# A minibinder on the helical face of a Micrococcaceae hydroxylase

The target, a hydroxylase from Micrococcaceae: MNNGSSDNTALSAAGPEHTTSAGPATAAAPYPGEGGASTDSVPAAPTAAATLSSRAALPASASDDALANPRYARFVTDLLGVMAYGELSGFERLSSDARFSPSLADRASLGRLAVQEFEHFELVGAFLADLGVTVEDAMSPFQASIDAFHERTRPGDWYESLMKAYVIDAFSGDFYRSLADTLDPRTRNLIGTIDSGEGAAHLQRRLKEALADDPRLASRLALWGRRLVGEALTQAQRVGIEREYLAGLLFADEADHTQHTTALFSQLTRNHSRRMSALGLTA

The starting minibinder, 66 residues long: SFFGFLAALIVLYAALRKAVNGPGSPATKRRRKRTAREMLREIRRAFGGDEPVERFVRDWLRRLRN

Backbone model:
């Protein structure tokens, strides 16, 4: 469980509502973090260590007025647009999947999670409106790929529904936490409010219980988990091909962001493998 | 909290594109490609065993071979 309920939400502005405390996540600003010469850019293999020691490539935090910078504001808009549609589509899918539950208690629990996703969508929409962007405009570039992902990963039963929700939510939380400390305080606070970790912990518990009850489920859920990641990679690639300039906004600085992105994904991959092992599943 | 999954993977895609096509000195290009190949092998270890992931990794490793 994430004990980070004491999320360091340097609350520079009260969001519309802070009903849920959230764990932190770190986001890199799209502009350069290269500070001093002779940073620790040499070690290639242990890129996570190089990333941790290189302050210039991942600034500790964007300033209070970073949102006035058009390039940074566009990065935040794109980040929140994909997140807003992820939350809205997550609400839709969790609501639909709740009907597959084996008990009314499970149904109510998944329904509660779906409501949380919609509430998160509303919070992101309010933030975007404060930036002068309608949430629909921010979401529209990502709609086709997220819709295709969900259509191609329709769960066949309750346990595939839980696994899909768990994999997506836990991976998303890791990504957010890796970026949070580089975001401006307002955006960091919003994302901290949304990323509580409680959904992932609940899903993990239910999955562990199901796997203890039926060991035959393990191989099926392991294959399903790999299917989920493969389809997500496919859809992300399609977005990147069609929206090359939007992907470029995430790396607006020509500095060597490949090293830092690789370190980020090494950490996300290790965390995922750890979670699968905790369920008794192998990659 | 479904919000970061696709965003994270779009970031991955952008990094792979930059490793294949990005500007820089020959040494910088070689380093980017080496780093990207290591990442793809980690993705295969963590997520492999299903054809979409294996195809994704295989196709990108081929693109990075230069």
């Amino acid at each position: 469980m994430n004990n980070g309920s004491s999320d360091n939400t340097a609350l520079s502005a009260a969001g519309p509502e802070h009903t849920t405390s959230a764990g932190p996540a770190t986001a890199a600003a799209p502009y350069p973090g290269e500070g001093g010469a002779s940073t620790d850019s040499v070690p290639a293999a242990p890129t996570a260590a190089a990333t941790l020691s290189s302050r210039a490539a991942l600034p500790a935090s964007a300033s209070d007025d970073a949102l006035a910078n058009p390039r940074y504001a566009r990065f935040v808009t794109d980040l929140l647009g994909v997140m807003a549609y992820g939350e809205l589509s997550g609400f839709e899918r969790l609501s639909s999947d709740a009907r597959f539950s084996p008990s009314l208690a499970d149904r109510a629990s998944l329904g509660r999670l779906a409501v949380q996703e919609f509430e998160h969508f509303e919070l992101v929409g309010a933030f975007l409106a404060d930036l002068g962007v309608t949430v629909e405009d921010a979401m529209s570039p990502f709609q086709a790929s997220i819709d295709a992902f969900h259509e191609r990963t329709r769960p066949g039963d309750w346990y595939e529904s839980l696994m899909k929700a768990y994999v997506i939510d836990a991976f998303s939380g890791d990504f957010y936490r890796s970026l949070a400390d580089t975001l401006d305080p307002r955006t960091r606070n919003l994302i901290g409010t949304i990323d509580s970790g409680e959904g992932a912990a609940h899903l993990q518990r239910r999955l562990k219980e199901a796997l203890a009850d039926d060991p035959r489920l393990a191989s099926r859920l392991a294959l399903w988990g790999r299917r989920l990641v493969g389809e997500a990679l496919t859809q992300a690639q399609r977005v990147g091909i069609e929206r090359e300039y939007l992907a470029g906004l995430l790396f607006a600085d020509e500095a060597d962001h490949t090293q830092h992105t690789t370190a980020l994904f090494s950490q996300l991959t290790r965390n995922h493998s750890r979670r699968m092992s905790a369920l008794g599943l192998t990659a | 909290s479904f919000f970061g999954f696709l965003a994270a993977l779009i970031v991955l895609y952008a990094a792979l594109r930059k490793a294949v096509n990005g500007p820089g000195s020959p040494a910088t290009k070689r380093r980017r490609k080496r780093t990207a190949r290591e990442m793809l092998r980690e993705i295969r270890r963590a997520f492999g065993g299903d054809e979409p992931v294996e195809r994704f990794v295989r196709d990108w490793l081929r693109r990075l071979r230069n």

The site was built mostly from target helices. Binder helix 1 lay along a largely hydrophobic surface that included target I168, F171, F175, A232, L233 and A236. Helix 2 followed the more polar stretch from target T258 to H272, and helix 3 rested against target V229, G230, L233 and Q237.

Binding was never measured; all structures and outcomes here are computed predictions. Each step edited the best design so far, called the baseline, and was compared with it.

## Helix 1 and the edge of the site

The first step was R17→H, and binding was predicted to be preserved. In helix 1, the arginine had formed a salt bridge with target E244, whereas the histidine found no steady partner. That ion pair apparently contributed little, and the starting design remained the baseline.

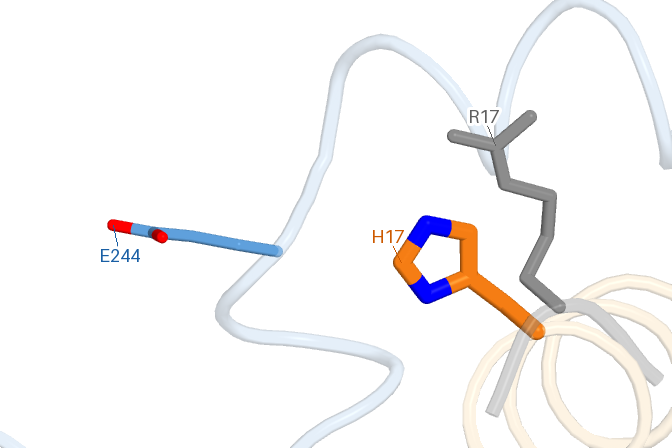
R17→H beside target E244, with the old side chain in gray, the new one in orange and the target in blue. Here and below, any dashes link polar atoms that lie close in one sampled model; the text follows the consensus of the predictions, so the two can differ.

Against the baseline, L9→F likely won on binding. The leucine, midway along helix 1, had touched target A232 and L233. The phenylalanine kept both and also reached target F171, V229 and F265, which suggested that the ring filled a partly aromatic pocket more completely. F9 was carried forward.

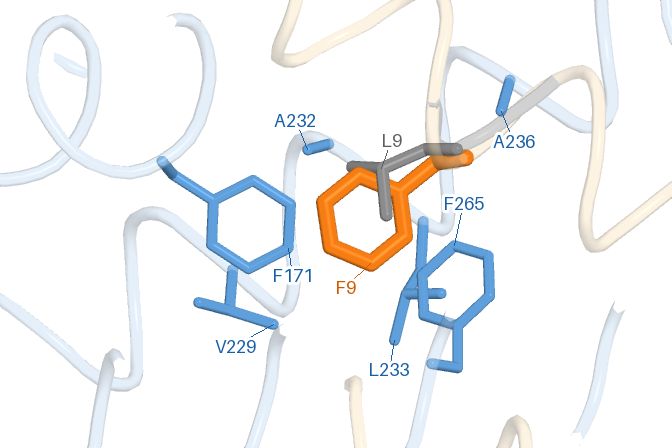
L9→F among target F171, V229, A232, L233 and F265.

The R31→K variant was expected to be just as able to bind the target. This helix 2 arginine had only grazed target A255, and the lysine made similarly faint contact with target D256 and Q259. With the charge conserved, there was probably little to disturb. R31 stayed.

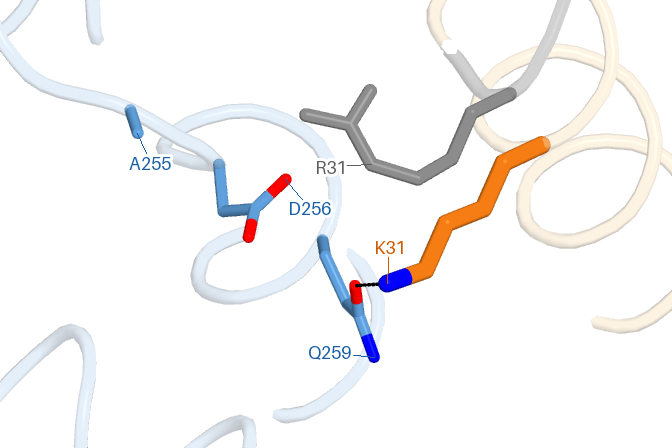
R31→K near target A255, D256 and Q259.

For R17→E, the prediction was no change in affinity. In this baseline the arginine merely brushed target I241 and E244, and the glutamate held no lasting contact. Even a charge reversal was tolerated, consistent with a position that mattered little to the interface. The edit was not kept.

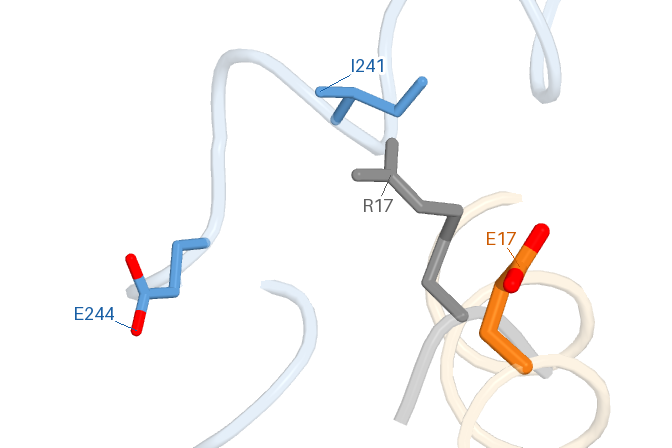
R17→E with target I241 and E244.

As modelled, K18→R made the binder no more or less sticky toward the target. Both side chains reached from helix 1 to form a salt bridge with target E254 and lean on target H257. Either long cation seemed to serve, so K18 remained.

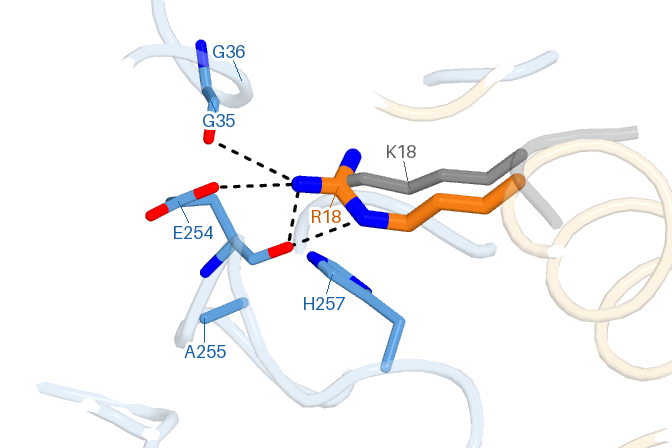
K18→R near target E254, A255 and H257.

## The target-facing sides of helices 3 and 2

Under F56→V, predicted binding was impaired. The phenylalanine had extended from helix 3 onto target L233 and Q237, while the valine made no stable contact. Its short, branched side chain presumably could not span the gap. The salt bridge from binder K18 to target E254 also disappeared amid other shifts along helix 1. F56 was retained.

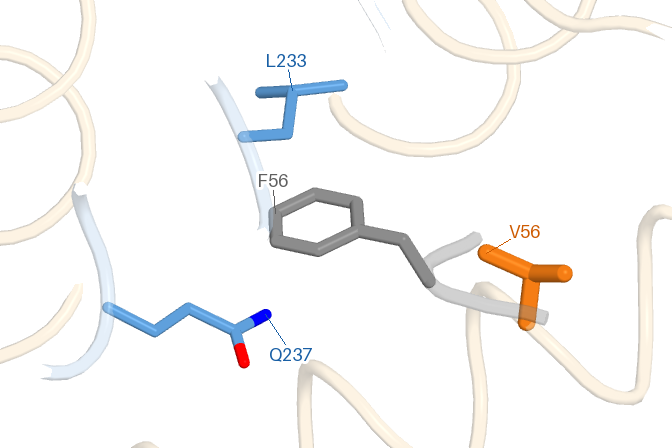
F56→V opposite target L233 and Q237.

E42→L likely beat the baseline on binding. Both residues sat against target S266 from helix 2, and elsewhere binder V11 simply traded target L250 for F251, so the contacts did not explain the result. Leucine may have stabilized the helix or avoided the cost of partly burying a charge. L42 entered the baseline.

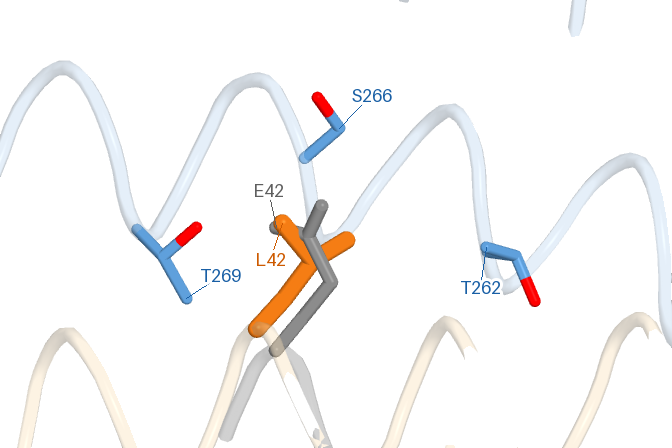
E42→L alongside target T262, S266 and T269.

## The amino terminus, helix 2 and the following loop

The variant combining F3→M and R32→K was expected to bind about as well as the baseline. In helix 1, the methionine settled against target V82, G86, I146 and F149, where the phenylalanine had made only glancing contacts. In helix 2, the lysine exchanged the arginine's packing against target T258 for a salt bridge with target E254. The edits could have been individually neutral or could have cancelled out, and neither was kept.

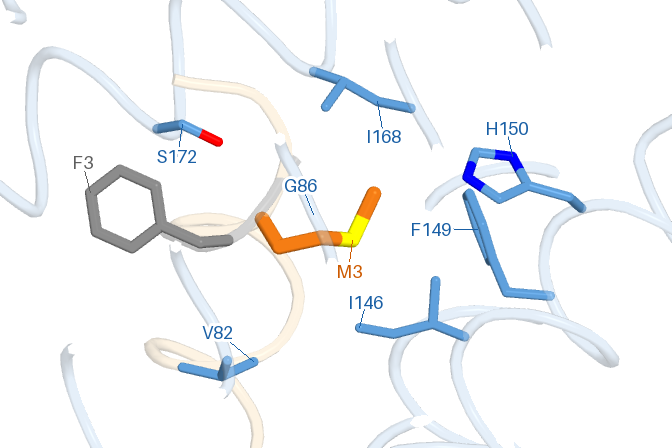
F3→M among target V82, G86, I146 and F149.

For R32→Y, the computed outcome was a loss of affinity. The arginine had rested on target T258, which the tyrosine hardly reached. Nearby, binder T35 lost its contact with target Q259 and its backbone hydrogen bond to target T262. A flexible cation may suit this polar edge better than a rigid ring, which would also fit the tolerance of lysine in the previous step. R32 stayed.

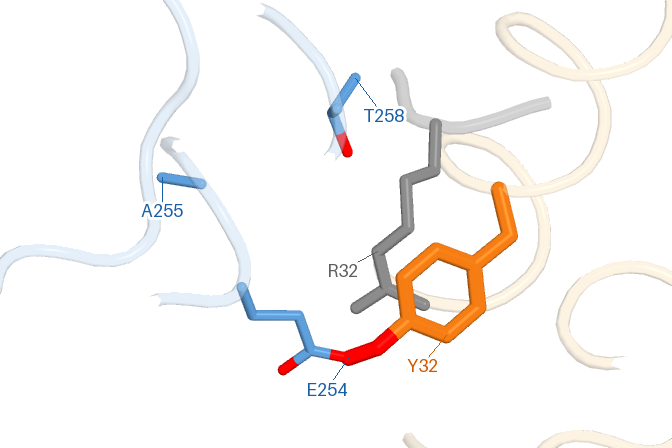
R32→Y near target E254, A255 and T258.

D50→G left the modelled binder about as sticky as before. The aspartate, in the loop between helices 2 and 3, had lain against target R226, and the glycine only skimmed it. Despite the opposite charges, that contact seemed to be worth little. The baseline kept D50.

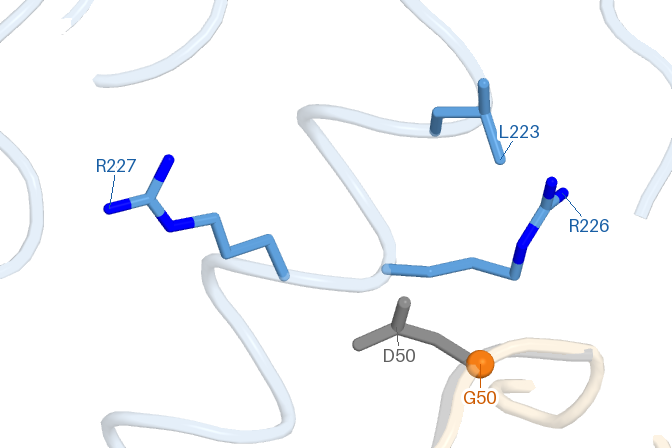
D50→G beside target L223, R226 and R227.

With S1→Y and I10→F together, binding was predicted to be impaired. The terminal tyrosine gave up the serine's side-chain hydrogen bond to target E87, though its backbone bonded there, and it packed against target L94, E117 and D169. In helix 1, F10 kept the isoleucine's contacts with target A236, V239 and L246 and added V82 and F142. However, binder L6 came away from target Q235 and A236, so the extra bulk may have unseated part of the helix. Neither edit could be blamed alone, and both were dropped.

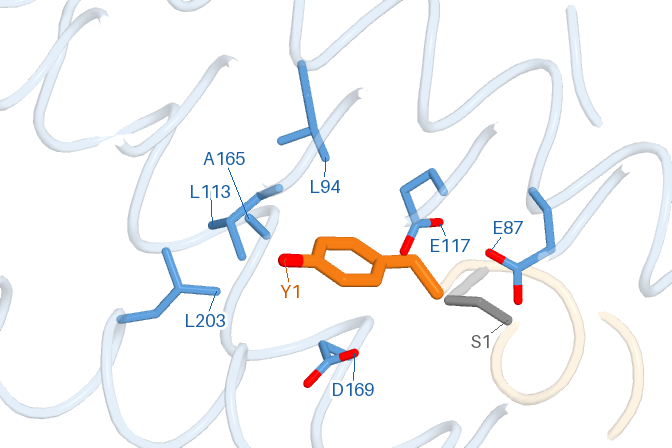
S1→Y with target E87, L94, E117 and D169.

Against the baseline, the pair F2→T and T35→D was predicted to win by a wide margin. At the start of helix 1, the threonine shed the ring's packing against target G86 and I168 but kept a backbone hydrogen bond to target S172. In helix 2, the aspartate stayed beside target T258, Q259 and T262 and added hydrogen bonds to T258 and the Q259 backbone. Firmer polar anchoring of helix 2 was one plausible cause and relief of crowding near the terminus another, but this step could not separate them. Both edits were carried forward.

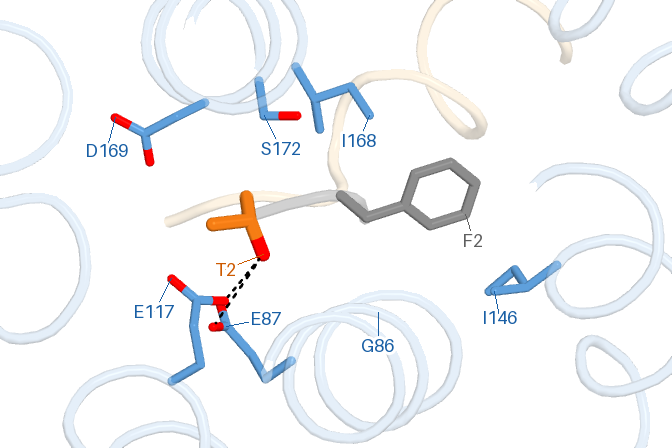
F2→T among target G86, E87, I168 and S172.

## The central groove and its flanks

The variant with Y13→V and P52→N was expected to be better able to bind the target. In helix 1, the tyrosine had stretched across target Q237, G240 and I241, whereas the valine tucked against A236 and Q237, and binder R17 took up the contact with target I241. In helix 3, the asparagine preserved the proline's contact with target G230 and added a hydrogen bond to target E231. The more compact fit, the new bond or both could have helped. Both edits joined the baseline.

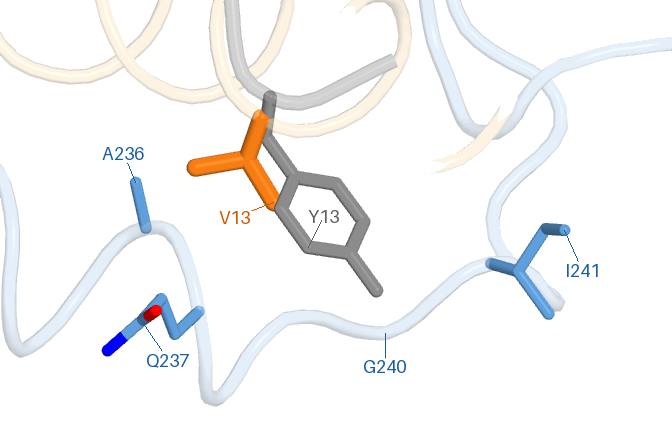
Y13→V against target A236, Q237, G240 and I241.

For M39→H with L42→E, the prediction was lower affinity. The methionine had covered target T258, T261 and T262, while the histidine touched T262 and F265. The glutamate kept the leucine's contact with target S266, hydrogen-bonded to it, reached target T269 and formed a salt bridge with target R270. Meanwhile, binder D35 lost its hydrogen bonds to target T258 and Q259. The loss agreed with the earlier preference for leucine at position 42, though the histidine may have contributed. Neither edit was kept.

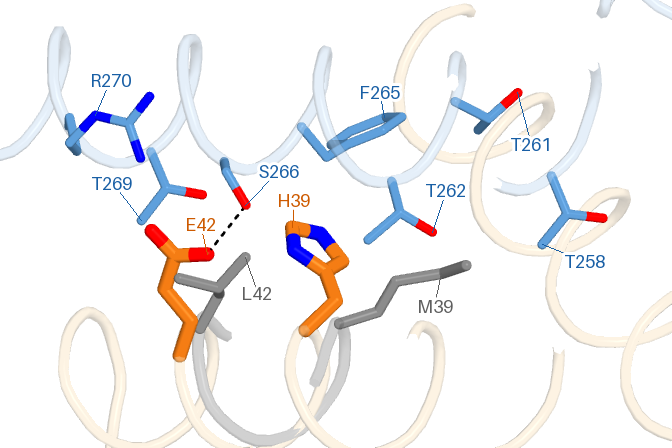
M39→H and L42→E along target T258, T262, F265, S266 and R270.

F9→Y rendered the binder less sticky in the prediction. Both rings touched target F171, V229, A232, L233 and F265, so those contacts alone did not account for it. The added hydroxyl was probably costly to bury in a pocket that seemed to favor something larger than leucine but still nonpolar. F9 remained.

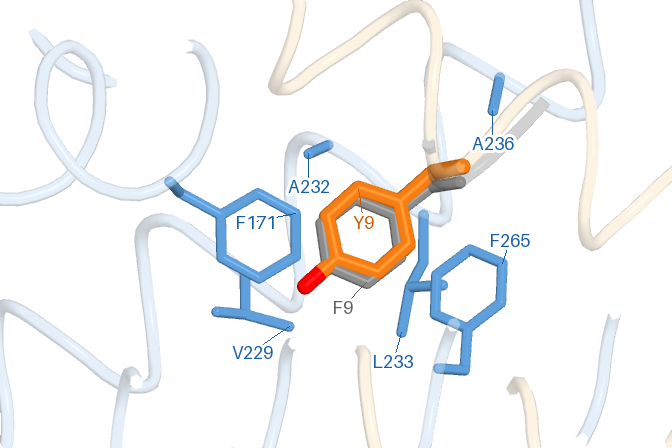
F9→Y among target F171, V229, A232, L233 and F265.

Under A14→L, computed binding was preserved. From helix 1, the alanine had lightly brushed target A247 and H257, and the leucine did no more with target E244 and A247. The added hydrophobic bulk apparently found nothing to fill, and A14 stayed.

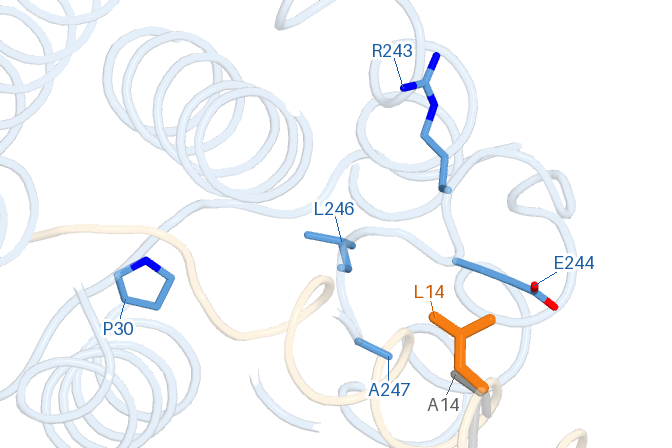
A14→L near target E244, L246 and A247.

## The whole interface

The best design carried F2→T, L9→F, Y13→V, T35→D, E42→L and P52→N. Its predicted binding was far better than that of the start, and its interface was modelled with confidence.

Its sequence: STFGFLAAFIVLVAALRKAVNGPGSPATKRRRKRDAREMLRLIRRAFGGDENVERFVRDWLRRLRN

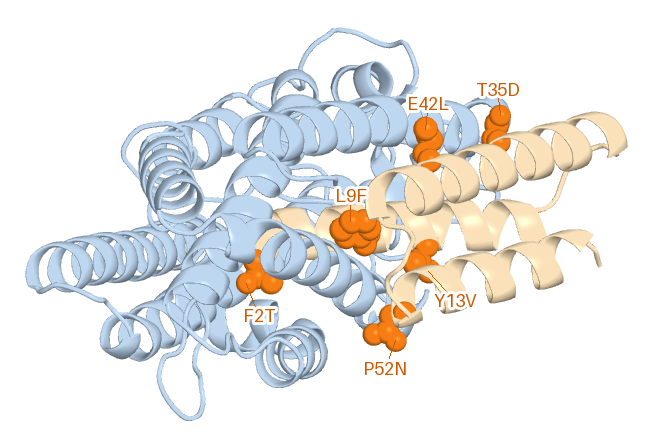
The final complex, with the target in pale blue, the binder in pale orange and the side chains that differ from the start as orange spheres.

Against this target, the predictions favored a hydrophobic face on helix 1, with binder F5, L6, F9 and I10 lining the groove. Position 9 gave the clearest evidence: phenylalanine outranked both leucine and tyrosine in the pocket bordered by target F171 and F265. On helix 3, they favored a side chain at position 56 large enough to reach target L233 and Q237. On helix 2, they preferred leucine to glutamate at 42 and arginine to tyrosine at 32.

A small polar residue at binder position 2 with a hydrogen-bonding aspartate at 35 was also favored, as was a compact valine at 13 with asparagine at 52, though each was supported only as a pair. The substitutions tried singly at binder positions 14, 17, 18, 31 and 50 made little difference.

The predictions argued against a buried hydroxyl at 9, a short side chain at 56, aromatic bulk at 1 and 10 together, and polar replacements at 39 and 42 together. Those last two pairs gained local contacts yet lost predicted affinity, so a new contact is best judged alongside what the rest of the interface gives up.